# Fitting a nanobody to CutA

An aspartate in a loop sits at the heart of this site on the divalent-cation tolerance protein CutA from Alphaproteobacteria. The binder is a nanobody, whose recognition loops are CDR1, CDR2 and CDR3. All structures and binding effects here are computed, not measured in a laboratory.

Target: MTEALRLLYVTTADAEEARSIGRAAVEAGLAACANVLPAMTSIYRWQGAVEEAGEAVLILKTRAALVAAATDLIRERHSYDLPCVVALPIVGGNRGFLDWIVAETGPRDAR

Starting binder: EVQLVESGGGLVQAGDSLRLSCTASGRTLSTGSVAWFRQAPGKEREFVSVIGLYRGRTDYADSVRGRFSISADSAKNTVYLQMNSLKPEDTAVYYCAVAPPFRPWNLVDPEDYQHWGQGTQVTVSS

In silico complex, binder last:
């Protein structure tokens, strides 16, 4: 059975941070690939007010079993005090690509 | 809205210690960054120290590293600045400020902080 797969949705201060974290996750075998979206606008409530900020987005594609370790790596490298790191299910898609995600993730010592 | 009140300032002699407090009211501080800045007469506000509230990471200006220590007590909604081995050069009005948790935690520019206290005077005589 193919292991369950996840997107990790991550926000960062800028594209450089997203690239740095994404590279580290891929090099560690904790994600098969990383997508960096260099700009987005966050709108959020904080301390009673609605605020806006420019940020970047990092998306990782990985196995459900690696989400905890990937989250730890992201937190260790992230500039925020409380970074957004959330997992979304990959419920299907191009089978060859999904199989590739499994093939390119896992314990680093075998790669 | 969060309201910040600094306390613990005063007149001391060189070599003495003081502990400043920054207490928040109106909102609980559990995430984000709390920084101390200071402003001597005729000078711009300068960074002193910062703590990220959720992860507890800390940083210091070079001029105070090893002498000052920042900490937080979430139960009391308070951040402390322990100032040891005080020098006349530490004389200033000390301000605390807060920034959201969705920004880099260790920002040193006053412009990156959204909410400020009114300040507490620290005077160190020789």
């Amino acid at each position: 059975m193919t292991e369950a797969l996840r997107l990790l949705y991550v926000t960062t201060a800028d594209a450089e941070e997203a690239r740095s974290i994404g590279r580290a996750a891929v090099e560690a075998g904790l994600a098969a690939c990383a997508n960096v979206l260099p700009a987005m606008t966050s709108i959020y409530r904080w301390q009673g007010a609605v605020e806006e900020a420019g940020e970047a987005v990092l998306i990782l594609k990985t196995r459900a079993a690696l989400v905890a370790a990937a989250t730890d790596l992201i937190r260790e490298r992230h500039s925020y005090d409380l970074p957004c790191v959330v997992a979304l299910p990959i419920v299907g898609g191009n089978r060859g690509f999904l199989d590739w995600i499994v093939a390119e993730t896992g314990p680093r010592d075998a790669r | 809205e969060v309201q910040l009140v600094e306390s613990g300032g005063g007149l001391v002699q060189a070599g003495d210690s003081l502990r400043l407090s920054c207490t928040a009211s109106g909102r609980t501080l559990s995430t984000g960054s709390v920084a101390w800045f200071r402003q001597a007469p005729g000078k711009e506000r300068e960074f002193v120290s910062v703590i990220g509230l959720y992860r507890g990471r800390t940083d210091y200006a070079d001029s105070v590293r090893g002498r000052f220590s920042i900490s937080a007590d979430s139960a009391k909604n308070t951040v402390y600045l322990q100032m040891n081995s005080l020098k006349p050069e530490d004389t200033a009005v000390y301000y605390c400020a807060v920034a959201p948790p969705f920004r880099p935690w260790n920002l040193v520019d006053p412009e990156d902080y959204q909410h400020w206290g009114q300040g507490t005077q620290v005077t160190v005589s020789s």

Numbering is sequential along each chain, not an antibody scheme. Residues belong to the binder unless marked as the target's.

## Design 1

Problem: After G52→H in CDR2 and P100→Q in CDR3, does the binder attach better?

Solution: No, it is predicted to attach far less well. Originally, G52 grazes target D81 and P100 rests on target W46. The variant has no reliable placement, so contacts cannot show which change is responsible.

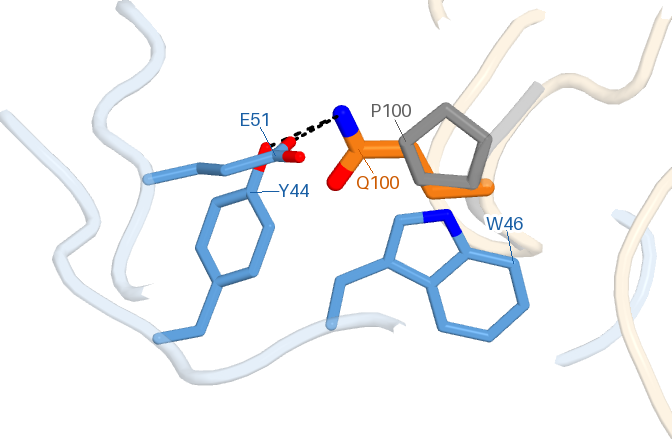
P100→Q beside target Y44, W46 and E51, with the old side chain gray, the new orange and target residues blue. These views use one predicted model apiece and draw its polar contacts as dashes; some don't hold up in repeat predictions, and the text doesn't count them.

## Design 2

Problem: What do G52→N and R55→K in CDR2 do to affinity?

Solution: They lower predicted affinity. N52 gains a hydrogen bond to target D81, but G32, L53, Y54 and position 55 lose their backbone bonds to it. K55 also lacks arginine's bond to the backbone of target R75. A side chain at 52 may crowd the aspartate out of its cradle.

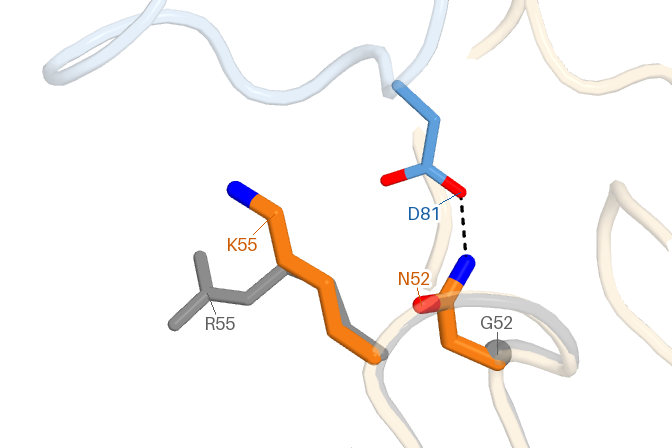
R55→K and G52→N near target D81, with the old binder laid onto the new pose.

## Design 3

Problem: Do L53→I and R55→Q in CDR2 make a stronger binder or a weaker one?

Solution: A stronger one, as modelled, and it becomes the running best. Q55 trades arginine's bond to the backbone of target R75 for bonds to the backbone of target Y80 and D81, while position 53 loses its backbone bond to that aspartate. P101 and F102 gain packing on target L82, and Q114 bonds to target E51. Neither change can be credited alone.

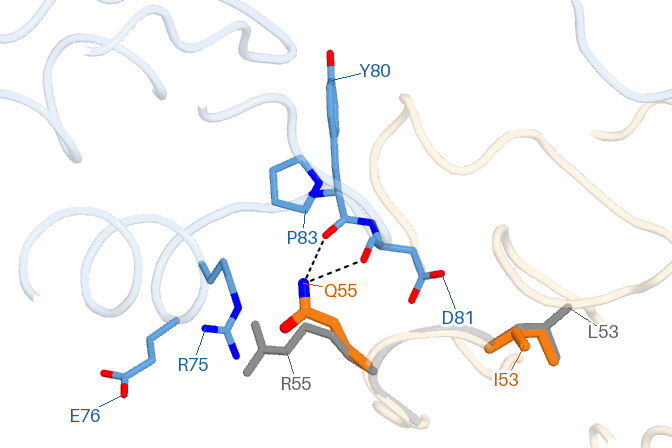
R55→Q and L53→I with target R75, Y80 and D81.

## Design 4

Problem: Does Y54→H in CDR2 reduce affinity?

Solution: No, computed affinity seems steady, and Y54 stays. Histidine keeps the backbone bond to target D81 and the packing on target L82, suggesting that tyrosine's hydroxyl is dispensable.

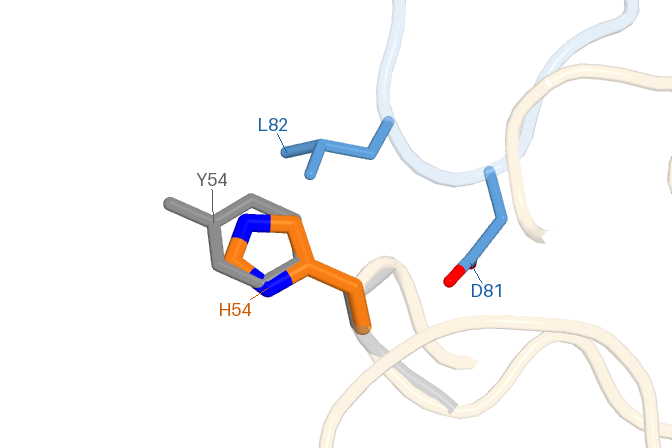
Y54→H beside target D81 and L82.

## Design 5

Problem: Would R27→K in CDR1 and P101→H in CDR3 give a better binder?

Solution: No, a worse one is predicted. K27 still lies against target Q47. H101 touches target L82 but loses proline's packing on target W46 and its backbone pairing with target D81 and L82. Proline's rigid ring may shape the loop for that pairing.

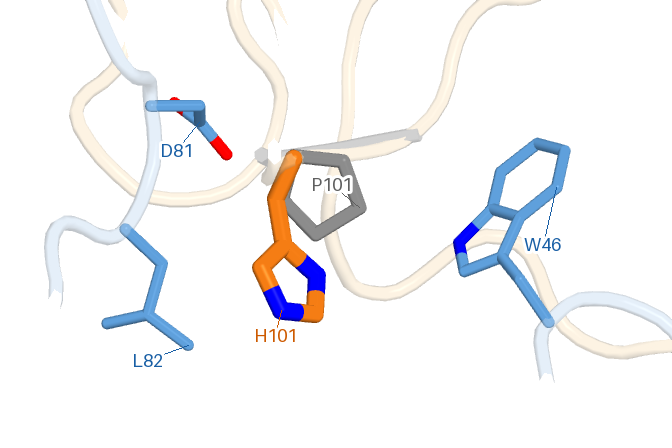
P101→H with target W46, D81 and L82.

## Design 6

Problem: Are P100→E and Q114→D in CDR3 bad news for binding?

Solution: Yes, the prediction is bad news. E100 stays against target W46 and bonds to target Y44, but brings negative charge close to target E51. That glutamate loses its hydrogen bond with position 114 and its salt bridge with R103. Repulsion is a plausible cause.

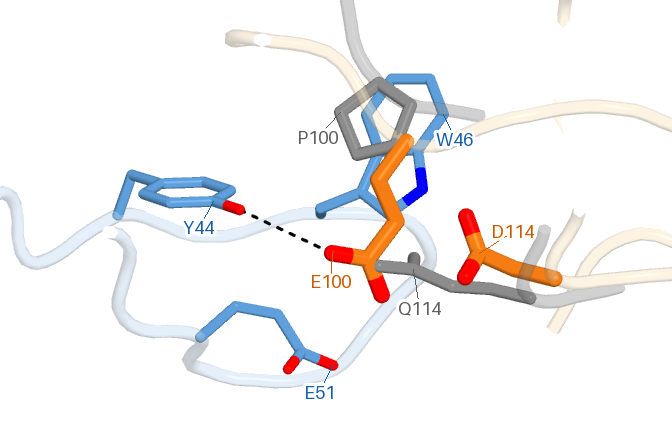
P100→E and Q114→D near target Y44, W46 and E51.

## Design 7

Problem: After I53→L and Y54→H in CDR2, plus F102→I in CDR3, does the binder attach better?

Solution: No, it is expected to attach less well. L53 and H54 both make backbone bonds to target D81. I102 still touches target Y44 and Y80, but loses the backbone bond to the latter and contact with target L82. The links from R103 and Q114 to target E51 also go. Since Y54→H alone is neutral, suspicion falls on the lost aromatic ring or the reversal at 53.

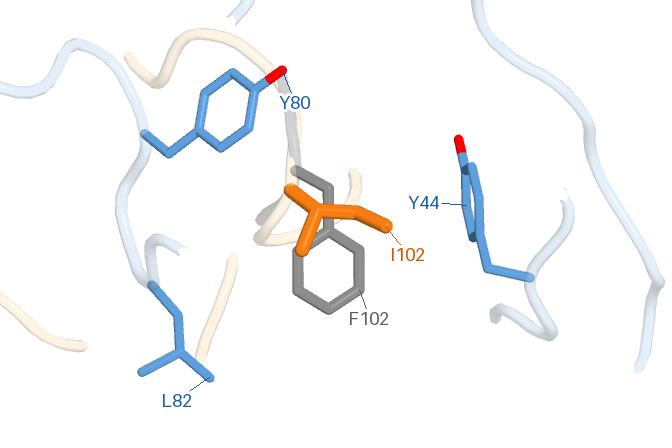
F102→I among target Y44, Y80 and L82.

## Design 8

Problem: What does Y54→L in CDR2 do to affinity?

Solution: Nothing meaningful; predicted affinity holds, and Y54 stays. Leucine also preserves the backbone bond to target D81 and contact with target L82, so a ring seems unnecessary here.

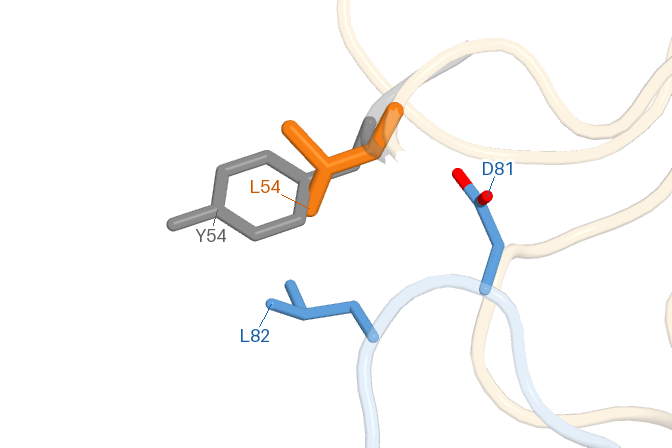
Y54→L beside target D81 and L82.

## Design 9

Problem: Is the G32→N variant in CDR1 stronger or weaker than the running best?

Solution: Neither; modelled binding is equivalent, and G32 stays. Asparagine gives up glycine's backbone bond to target D81 and leans on target W46. The binder's N-terminus gains contacts with target Q47, perhaps offsetting the loss.

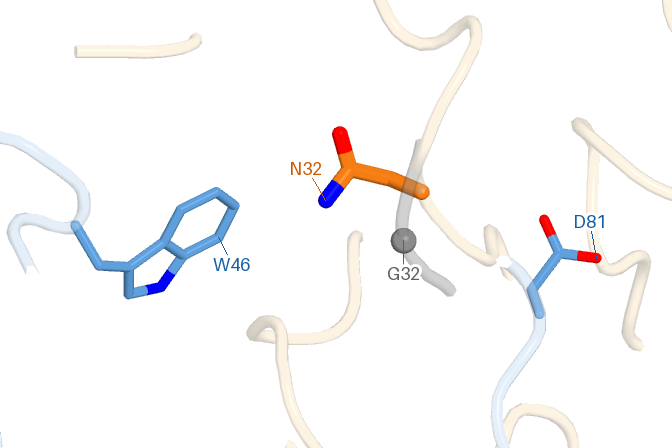
G32→N with target W46 and D81.

## Design 10

Problem: Do T28→I, G52→I and P101→I, one in each CDR, reduce affinity?

Solution: Yes, computed affinity seems to fall sharply. No dependable pose emerges. Beforehand, T28 only brushes target Q47, whereas G52 borders target D81 and P101 pairs with its backbone. Branched side chains at the latter two positions may disrupt that fit.

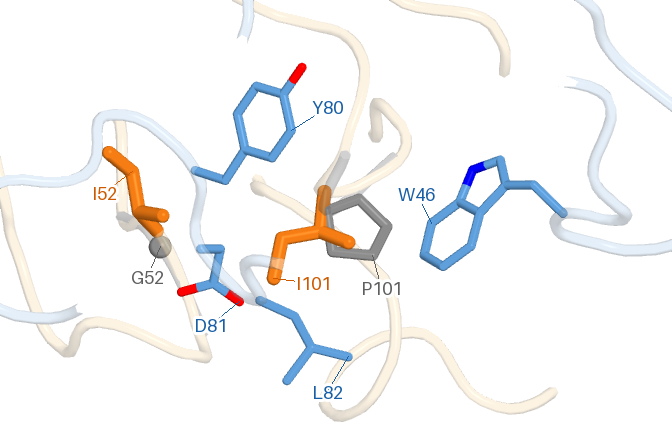
P101→I and G52→I near target W46, Y80, D81 and L82, with the variant laid onto the earlier design's pose.

## Design 11

Problem: Would P100→N in CDR3 give a better binder?

Solution: Yes, a better one is predicted, and it becomes the running best. Asparagine keeps the packing on target W46 and adds hydrogen bonds to target Y44 and E51. Its short, neutral amide probably suits this acidic neighbourhood better than glutamate does. The similar glutamine appears only alongside G52→H, so it cannot be judged separately.

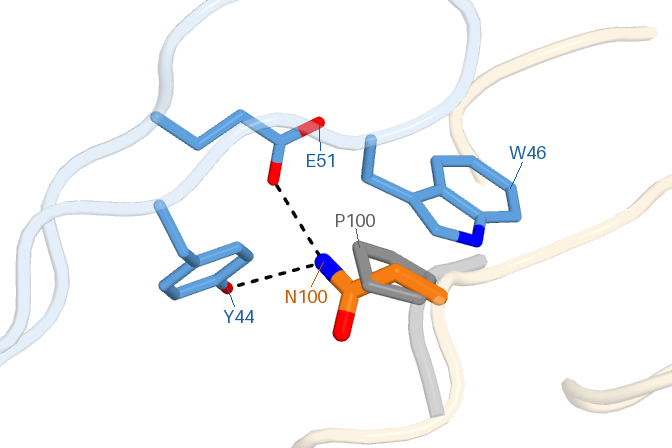
P100→N with target Y44, W46 and E51.

## Design 12

Problem: Is T31→E in CDR1 bad news for binding?

Solution: Yes, very bad news in the prediction. Position 31 exchanges packing on target L82 for a backbone bond to target W46. G32 loses its bond to target D81, and Q114 its bond to target E51. Those two losses are tolerated separately in designs 9 and 8, so the contacts do not fully explain the drop.

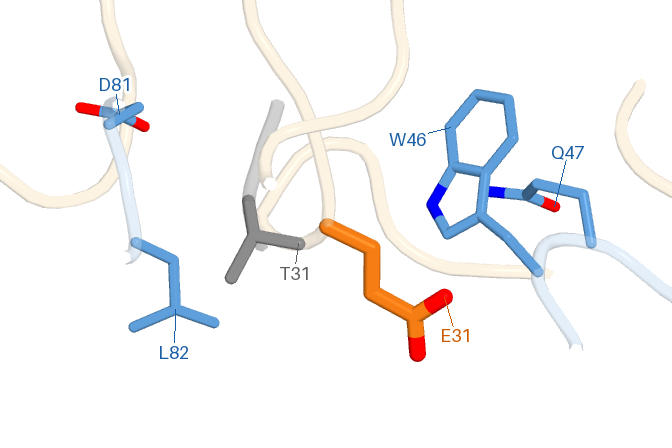
T31→E near target W46, Q47, D81 and L82.

## Design 13

Problem: After S30→I and T31→E in CDR1, plus Q55→K in CDR2, does the binder attach better?

Solution: Yes, it is predicted to attach better, and all three changes enter the running best. Position 30 makes no lasting contact before or after. E31 leaves target L82 and hydrogen-bonds to target W46 through its side chain. The side-chain bonds of position 55 move from the backbone of target Y80 and D81 to that of target R75 and H78, and R103 gains backbone pairing with target D81. Since T31→E alone fares so poorly, its effect appears to depend on its companions.

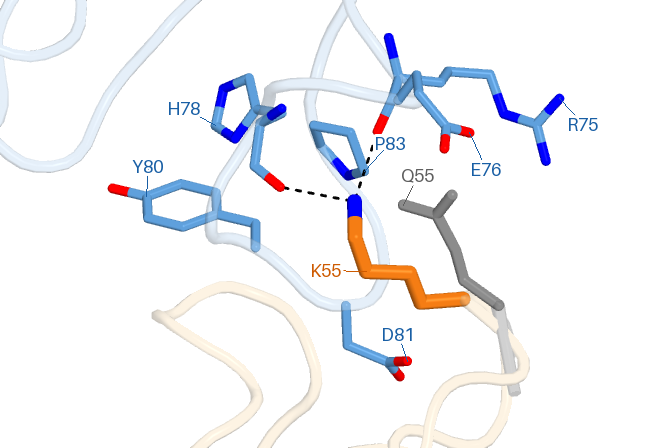
Q55→K with target R75, H78, Y80 and D81.

## Design 14

Problem: What do P101→W and F102→Y in CDR3 do to affinity?

Solution: They lower modelled affinity. W101 touches target W46 and L82 but lacks proline's backbone pairing. Y102 keeps target Y44 while leaving target W46 and L82 for target S42. Extra bulk seems a poor substitute for the original fit.

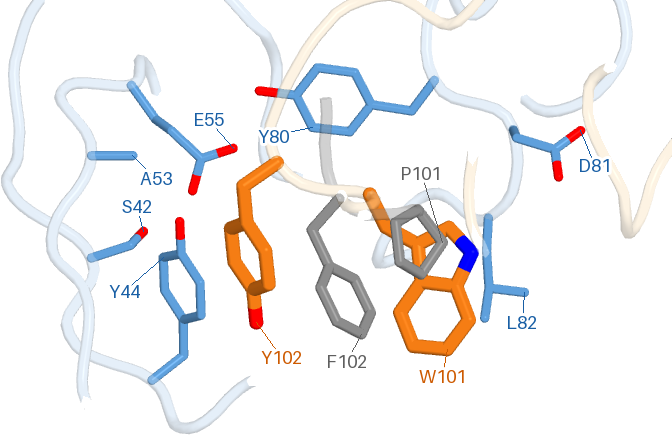
F102→Y and P101→W near target S42, Y44, D81 and L82.

## Design 15

Problem: Do G32→R, Y54→L and R103→S, one in each CDR, make a stronger binder or a weaker one?

Solution: A far weaker one is predicted, with no trustworthy pose. All three original residues make backbone bonds to target D81. Y54→L alone is neutral earlier, so the bulky R32 or the loss of R103 is the likelier cause.

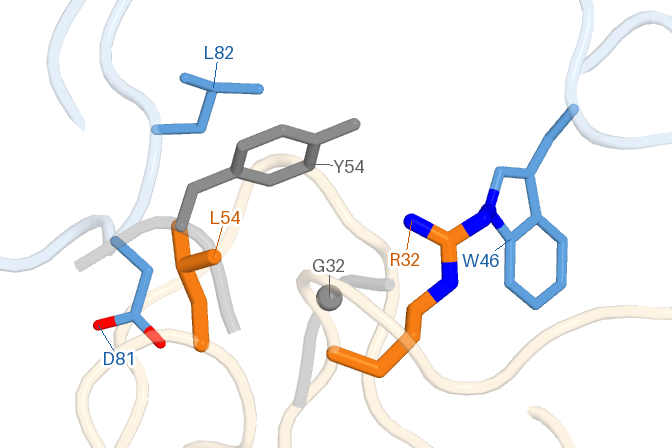
Y54→L and G32→R with target W46, D81 and L82.

## Design 16

Problem: Does W105→L in CDR3 reduce affinity?

Solution: Yes, computed affinity seems to decrease. Tryptophan lies against target Y80 and D81 while its backbone pairs with target S79. Leucine holds none of these contacts, suggesting that the broad ring anchors this stretch of the loop.

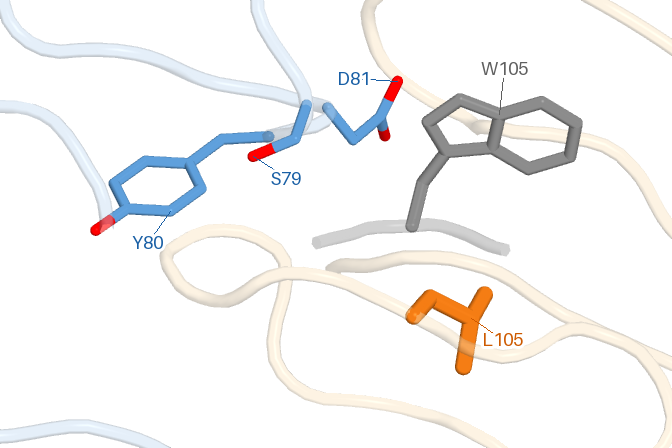
W105→L beside target S79, Y80 and D81.

## Design 17

Problem: Would P101→F in CDR3 give a better binder?

Solution: No, a worse one is expected. Phenylalanine touches only target L82, losing proline's backbone pairing and its packing on target W46 and D81. This lone change supports the idea that proline's shape matters more than hydrophobic bulk.

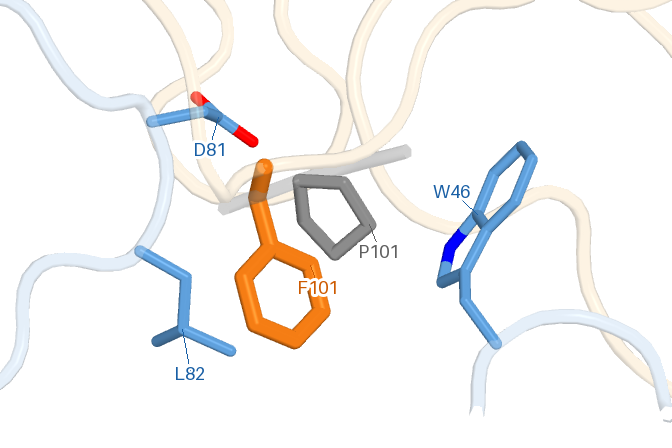
P101→F with target W46, D81 and L82.

## What the target wants

The overall best is design 13, predicted to bind far better than the start. It carries S30→I, T31→E, L53→I, R55→K and P100→N.

Final binder: EVQLVESGGGLVQAGDSLRLSCTASGRTLIEGSVAWFRQAPGKEREFVSVIGIYKGRTDYADSVRGRFSISADSAKNTVYLQMNSLKPEDTAVYYCAVANPFRPWNLVDPEDYQHWGQGTQVTVSS

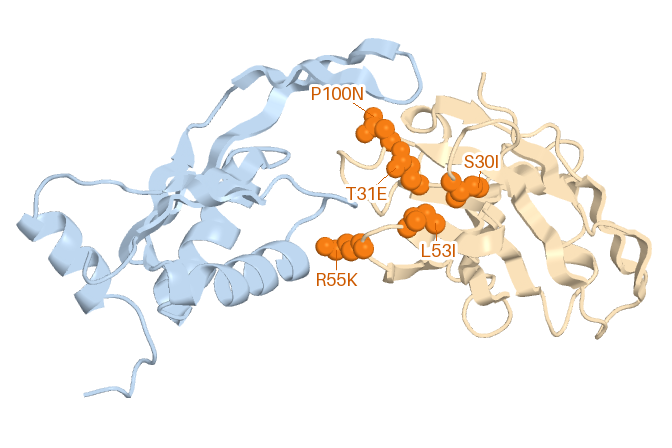
The final complex, with the target pale blue, the binder pale orange and side chains that differ from the start as orange spheres.

The predictions favor a cradle of backbone hydrogen bonds around target D81, supplied by G32, positions 53 to 55, P101 and R103. Around it, they favor proline at 101, phenylalanine at 102 against target Y44, W46 and L82, and tryptophan at 105 against target Y80. Position 100 does best with a short, neutral amide bridging target Y44 and E51. Position 55 suits a hydrogen-bond donor that reaches the target's backbone, while 54 accepts tyrosine, histidine or leucine.

They argue against replacing P101, shrinking W105 to leucine, or introducing T31→E alone. On the less direct evidence of combined changes, they also favor keeping glycine at 52 and keeping negative charge away from target E51.